The binder covered a mostly helical face of the Z-binding domain of human double-stranded RNA-specific adenosine deaminase, where hydrophobic side chains lie among charged ones. It was a 91-residue minibinder that met this face with its second and third helices. All structures and binding outcomes here were computed, not measured.

Target sequence: FLDMAEIKEKICDYLFNVSDSSALNLAKNIGLTKARDINAVLIDMERQGDVYRQGTTPPIWHLTD

Starting binder: MSEEEEKERLRRQIRERYVMIAKMGKELVRKLEAKGEAGREEIERIALLVFFAEIALYLSKDPQISPESLRMLLSDVEEILEEIARALAAQ

Folding the sequences together gives this model.
């Protein structure tokens, strides 16, 4: 079981080192299986200004510069 | 419907799903505890699902959250509820 801080760290590492990404692709690459496991974390990070999204089908998440 | 009216409807739906998730999750955990060690791994999985639903509820209360984010959170809690309900029915 990953905690919130670990999930956020893995999200940042993937977006910085690999690519902008959908929630589903992020979840698969950080050891989770479904977008629902990560959407709330991404939205929380967005609230704090750490990420932003583009598009809706599906949204593509980016690190804020 | 105005954006603020849509947001309030979505918040109510998320809260309603969360209440069901918490109630059914507690019942499911009690049944799994009766299995001793055989139920431990599933209890941890259910606790994780309830945790994600709690985060969704927390975020839904943010006055600045977008309707789009609320729709994503509602979809997530609906999936969690379905999974818990299915697991409870299997007991």
């Amino acid at each position: 079981f990953l905690d919130m801080a670990e999930i956020k760290e893995k999200i940042c590492d993937y977006l910085f080192n690999v690519s902008d990404s959908s929630a589903l692709n992020l979840a698969k690459n950080i050891g989770l299986t479904k977008a629902r496991d990560i959407n709330a974390v991404l939205i929380d990070m967005e609230r704090q200004g750490d990420v932003y999204r583009q598009g809706t089908t599906p949204p593509i998440w980016h690190l804020t510069d | 419907m105005s954006e603020e009216e849509e947001k309030e409807r979505l918040r109510r739906q998320i809260r309603e799903r969360y209440v069901m998730i918490a109630k059914m999750g507690k019942e499911l955990v009690r049944k799994l505890e009766a299995k001793g060690e055989a139920g431990r791994e599933e209890i941890e999985r259910i606790a994780l699902l309830v945790f994600f639903a709690e985060i969704a509820l927390y975020l839904s209360k943010d006055p600045q959250i977008s309707p789009e984010s609320l729709r994503m959170l509602l979809s997530d809690v609906e999936e969690i509820l379905e999974e818990i309900a299915r697991a409870l029915a299997a007991q």

Each variant was built on the best design so far, the incumbent, and compared with it. Substitutions were always in the binder.

The first variant combined Tyr58→Trp and Leu59→Tyr in helix 2. Tyr58 had grazed target Arg47, while Leu59 lay against target Ala40, Ile43, Asp44 and Arg47. The binder was predicted to attach about as firmly as before, and the incumbent stayed. Trp58 made no lasting contact. Tyr59 reached target Met4 and hydrogen-bonded to Asp44 but left Ile43 and Arg47, so gains and losses may have cancelled.

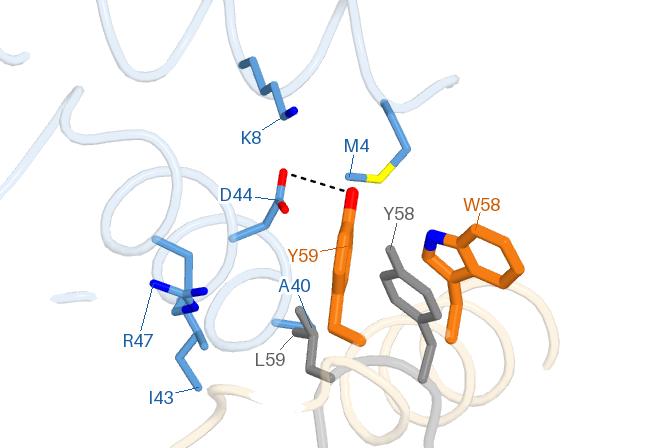
Leu59→Tyr and Tyr58→Trp, with old side chains in gray, new ones in orange, and target residues including Met4, Asp44 and Arg47 in blue. In every panel, a dashed line is a polar contact in that particular model; the discussion ignores those that don't recur across predictions.

Next came Phe52→Asn, Ser69→Thr, Leu73→Ile and Ser75→Ala. Phe52 had touched target Asp37, Ser69 target Ile43 and Arg53, and Leu73 target Ala40 and Ile43; Ser75 had no steady partner. Predicted binding was severely impaired. The binder could not be placed reliably, leaving no contacts to explain the loss.

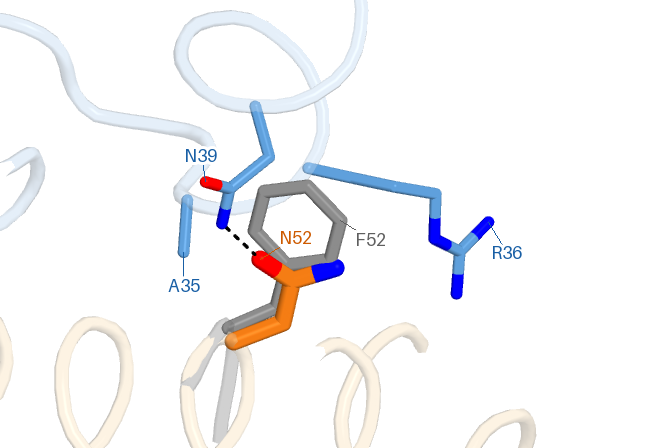
Phe52→Asn, with the incumbent superposed, near target Ala35, Arg36 and Asn39.

Leu49→Gln and Phe51→His altered a leucine that brushed target Arg36 and a phenylalanine with no persistent contact. Swapped into the incumbent, they left modelled binding essentially unaltered and were not kept. Gln49 still brushed Arg36 and His51 only skimmed target Phe1 and Met4, suggesting that both positions were peripheral in this design.

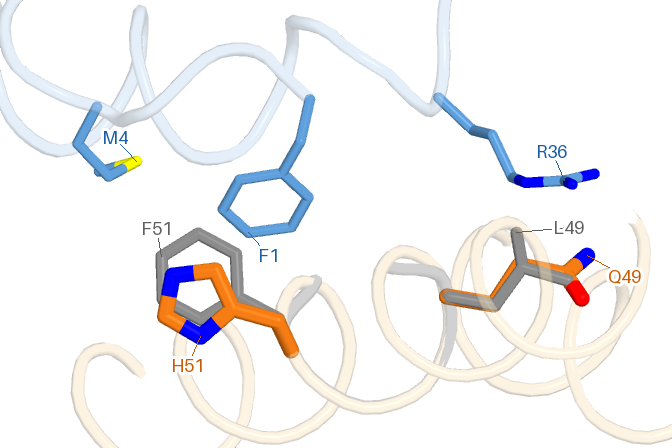
Phe51→His and Leu49→Gln beside target Phe1, Met4 and Arg36.

Phe52→Ala and Glu83→Tyr replaced the ring against target Asp37 and a carboxylate paired with target Arg36. This variant was expected to bind far more loosely than the incumbent. No dependable pose emerged; losing the salt bridge may have contributed, but neither substitution was tested alone.

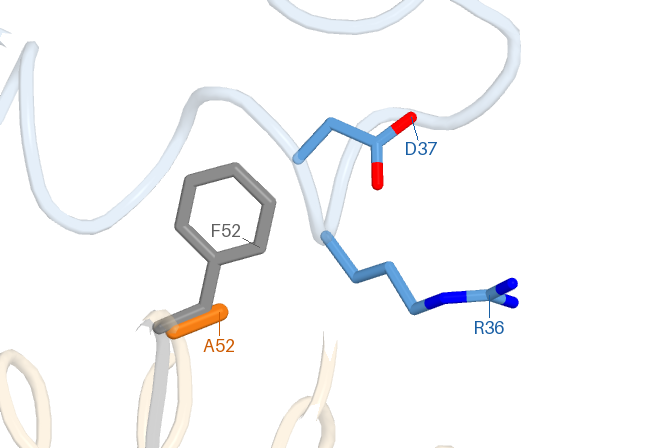
Phe52→Ala beside target Arg36 and Asp37.

Leu49→Tyr and Leu59→Asp changed the leucine bordering target Arg36 and the one resting on target Ala40, Ile43, Asp44 and Arg47. The computed result was a large decrease in binding, with no trustworthy pose. A carboxylate at 59 plausibly suited neither the nonpolar patch nor the acidic Asp44.

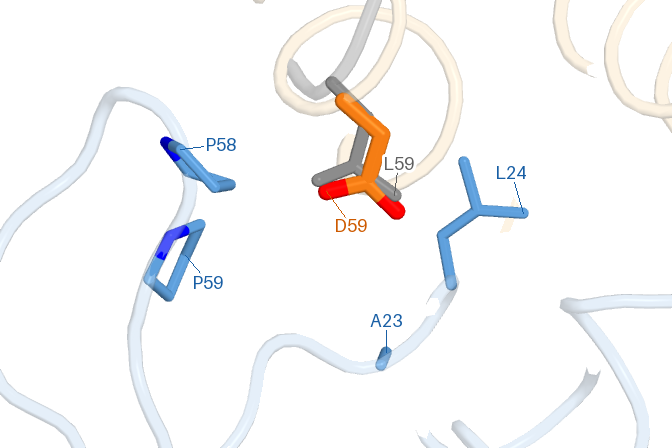
Leu59→Asp, with the incumbent superposed, near target Ala23, Leu24, Pro58 and Pro59.

Glu79→Trp and Glu83→Ala removed the helix 3 glutamates that formed salt bridges with target Arg36. Carrying them, the binder was predicted to attach much less firmly. Its placement was uncertain, but since both substitutions took charge partners from the same arginine, that pairing probably mattered.

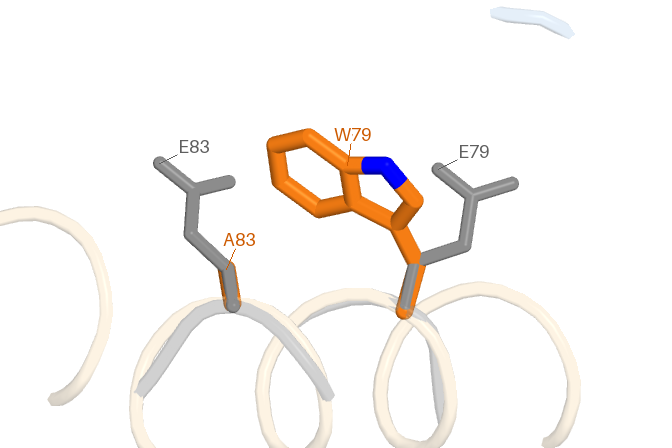
Glu79→Trp and Glu83→Ala, with the incumbent superposed and no target residue close enough to draw.

Another variant brought together Leu48→Phe, Phe52→His, Leu59→Tyr and Glu79→Gly. The old residues had met target Phe1, Asp37, the patch around Ala40, and Arg36, respectively. Modelled binding was greatly impaired, and the complex was poorly defined. Tyr59 had been tolerated earlier, so suspicion fell on the others, including a glycine that removed a salt bridge and could loosen the helix.

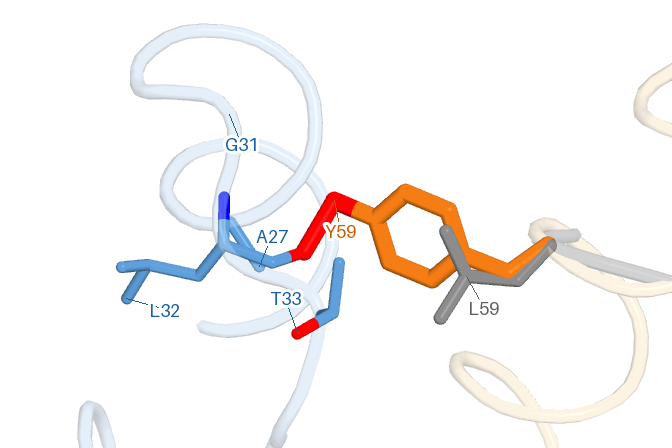
Leu59→Tyr, with the incumbent superposed, near target Ala27, Gly31, Leu32 and Thr33.

Leu48→Asp, Leu49→Glu, Gln64→Lys and Ser69→Gln followed. Leu48 had rested on target Phe1, Leu49 had grazed target Arg36, and loop residue Gln64 had no regular partner. Ser69 had touched target Ile43 and hydrogen-bonded to Arg53. Together the substitutions weakened predicted binding. Glu49 paired with target Arg36, Lys64 made a backbone hydrogen bond with target Arg47, and Gln69 bonded to target Glu46 instead of Arg53. However, Asp48 put a charge against target Leu2, Glu49 approached the like-charged target Asp37, and binder Leu59 lost target Ile43 and Arg47. Those costs apparently outweighed the new polar contacts.

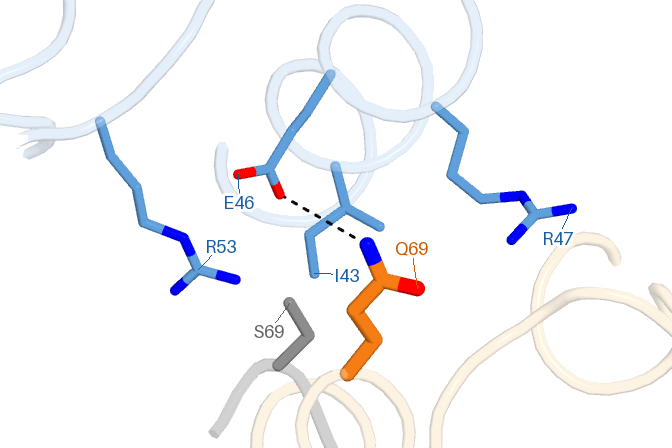
Ser69→Gln among target Ile43, Glu46, Arg47 and Arg53.

Leu48→Met and Glu79→Asp changed the residues lying on target Phe1 and paired with target Arg36. The variant was predicted to bind more tightly and became the incumbent. Met48 and Asp79 kept those same partners, so the contacts offered no clear explanation for the gain.

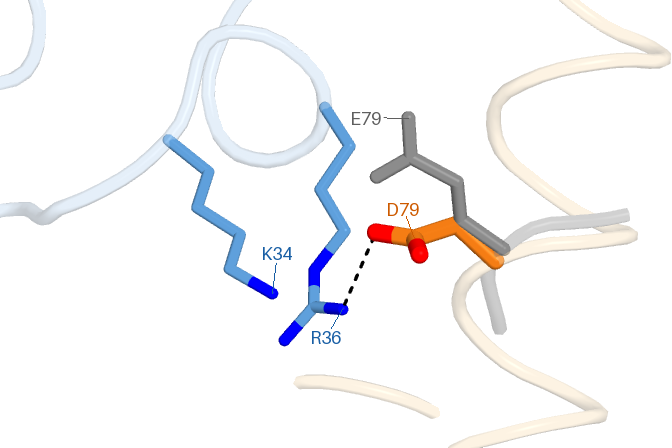
Glu79→Asp beside target Lys34 and Arg36.

On that background came Phe52→Asn, Gln64→Ser, Asp79→Ala and Glu83→Lys. Phe52 had lain against target Ile7 and Asp37, Gln64 lacked a stable contact, and both acids had paired with target Arg36. Computed binding decreased sharply, and no reliable arrangement was found. Removing one negative charge and reversing the other beside that arginine was a likely cause.

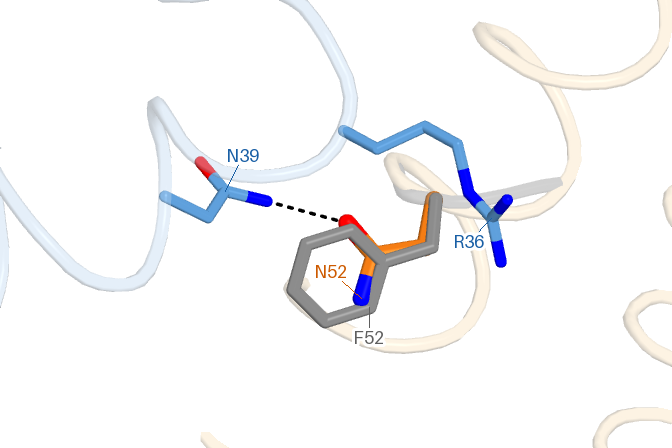
Phe52→Asn, with the incumbent superposed, near target Arg36 and Asn39.

Phe52→Asn was then paired with Ser69→Asp, replacing the ring on target Ile7 and Asp37 and the serine bonded to target Arg53. With these, the binder was expected to attach slightly more firmly, and both were carried forward. Asn52 still touched Asp37. Asp69 stayed on target Ile43 and formed a salt bridge with Arg53, a benefit perhaps tempered by nearby target Glu46. Asn52 alone was therefore unlikely to explain the earlier losses.

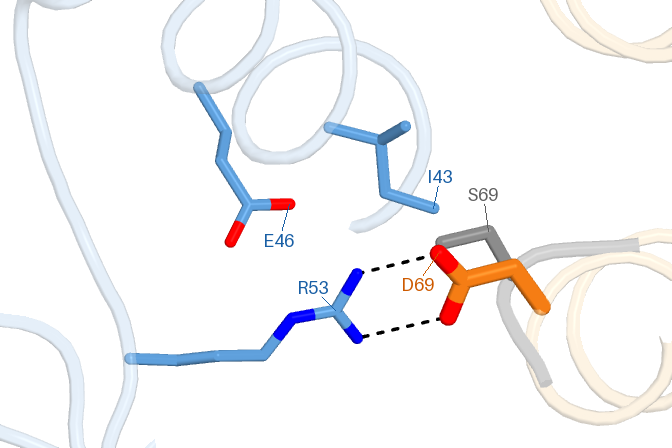
Ser69→Asp among target Ile43, Glu46 and Arg53.

The next variant carried Lys23→Arg, Ile55→Gln, Asp69→Gln and Asp79→Arg. Lys23, in helix 1, had no steady contact, and Ile55 had covered target Met4 and Ala40. Asp69 had paired with target Arg53, and Asp79 with target Lys34 and Arg36. Predicted binding was badly impaired, with no credible pose. Making a hydrophobic contact polar and stripping acids from basic partners could each have contributed.

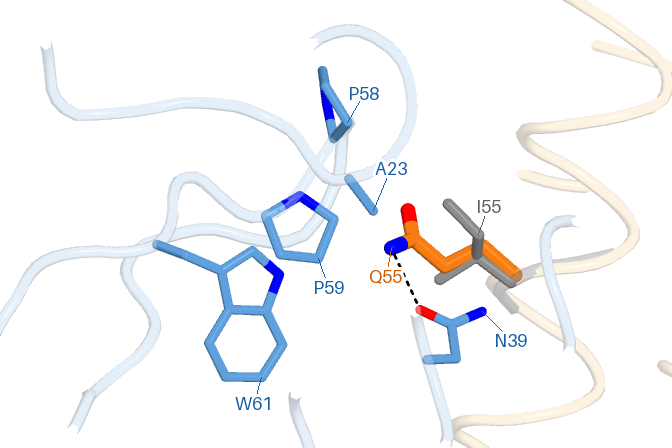
Ile55→Gln, with the incumbent superposed, near target Ala23, Asn39, Pro58, Pro59 and Trp61.

Phe51→Trp and Ile55→Leu changed a phenylalanine that by now rested on target Phe1 and Met4, and the isoleucine on target Met4 and Ala40. In the model, the pair probably weakened binding, and the incumbent stayed. The binder shifted, leaving Trp51 without a lasting contact and Leu55 just skimming target Asn39. The bulkier indole may not have fitted the original arrangement.

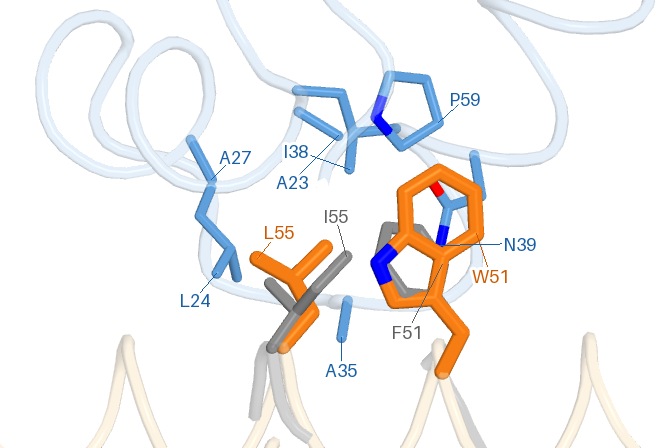
Ile55→Leu and Phe51→Trp, with the incumbent superposed, near target residues including Ala35, Ile38 and Asn39.

Ile55→Leu also appeared with Ala47→Leu, Tyr58→His and Glu83→Asp. Ile55 had sat on target Met4 and Ala40, and Glu83 had paired with target Arg36. Ala47 had only grazed target Phe1, and Tyr58 target Asp44 and Arg47. This variant was predicted to bind far more tightly and became the incumbent. Leu55 now spanned target Met4, Ala40, Val41 and Asp44, while Asp83 kept the salt bridge and settled against Arg36. Binder Asp79 added a backbone hydrogen bond with that arginine, and binder Met48 moved from target Phe1 to Leu2. Leu47 and His58 remained marginal, so closer packing at 55 and 83 seemed the likeliest reason, although neither was isolated. The result also cast suspicion on Trp51 in the preceding variant.

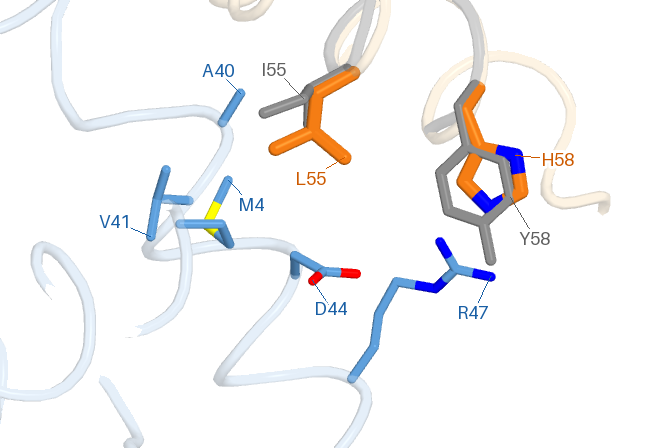
Ile55→Leu and Tyr58→His against target Met4, Ala40, Val41, Asp44 and Arg47.

Glu44→Met, His58→Glu, Asp62→Glu and Leu73→Met came next. Glu44 and His58 had lightly touched target Phe1 and Arg47, respectively. Asp62 had formed a salt bridge with Arg47, and Leu73 had covered target Ala40 and Ile43. The computed change was a large decrease in binding, and the pose was unresolved. Disturbed geometry at 62 or 73 was plausible, but the four substitutions could not be separated.

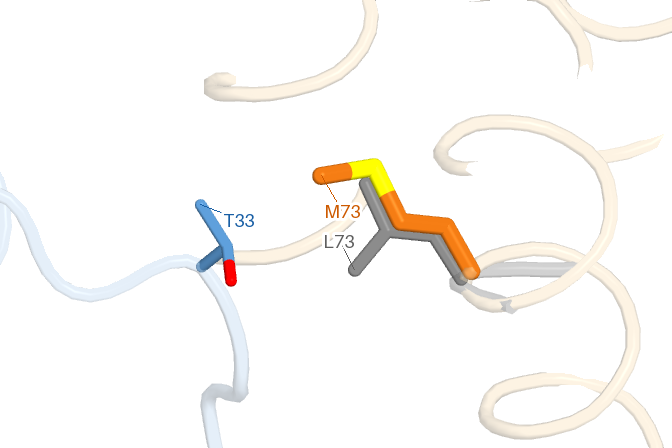
Leu73→Met, with the incumbent superposed, near target Thr33.

The best design overall thus carried Ala47→Leu, Leu48→Met, Phe52→Asn, Ile55→Leu, Tyr58→His, Ser69→Asp, Glu79→Asp and Glu83→Asp. Its interface was confidently modelled, and its predicted binding was far better than that of the starting binder.

Final binder: MSEEEEKERLRRQIRERYVMIAKMGKELVRKLEAKGEAGREEIERILMLVFNAELALHLSKDPQISPEDLRMLLSDVEDILEDIARALAAQ

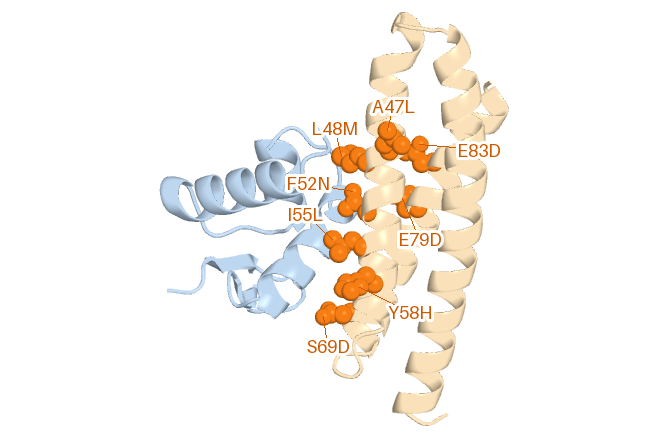
The final complex, with the target in pale blue, the binder in pale orange, and side chains that differ from the start as orange spheres.

The predictions favored a hydrophobic center with an acidic rim. Binder leucines at 55, 59 and 73 covered target Met4, Ala40, Val41 and Ile43, with binder Met48 and Phe51 extending the nonpolar contact toward the target's N-terminus. Around them, binder aspartates at 79 and 83 held target Arg36, those at 62 and 69 paired with target Arg47 and Arg53, and that at 76 hydrogen-bonded to target Asn39. Position 52 did not need an aromatic ring. With the caution that substitutions always came in groups, the predictions argued against removing or reversing the negative charges at 79 and 83, placing an acid at 48 or 59 or a polar side chain at 55, and, more tentatively, enlarging 51 to tryptophan.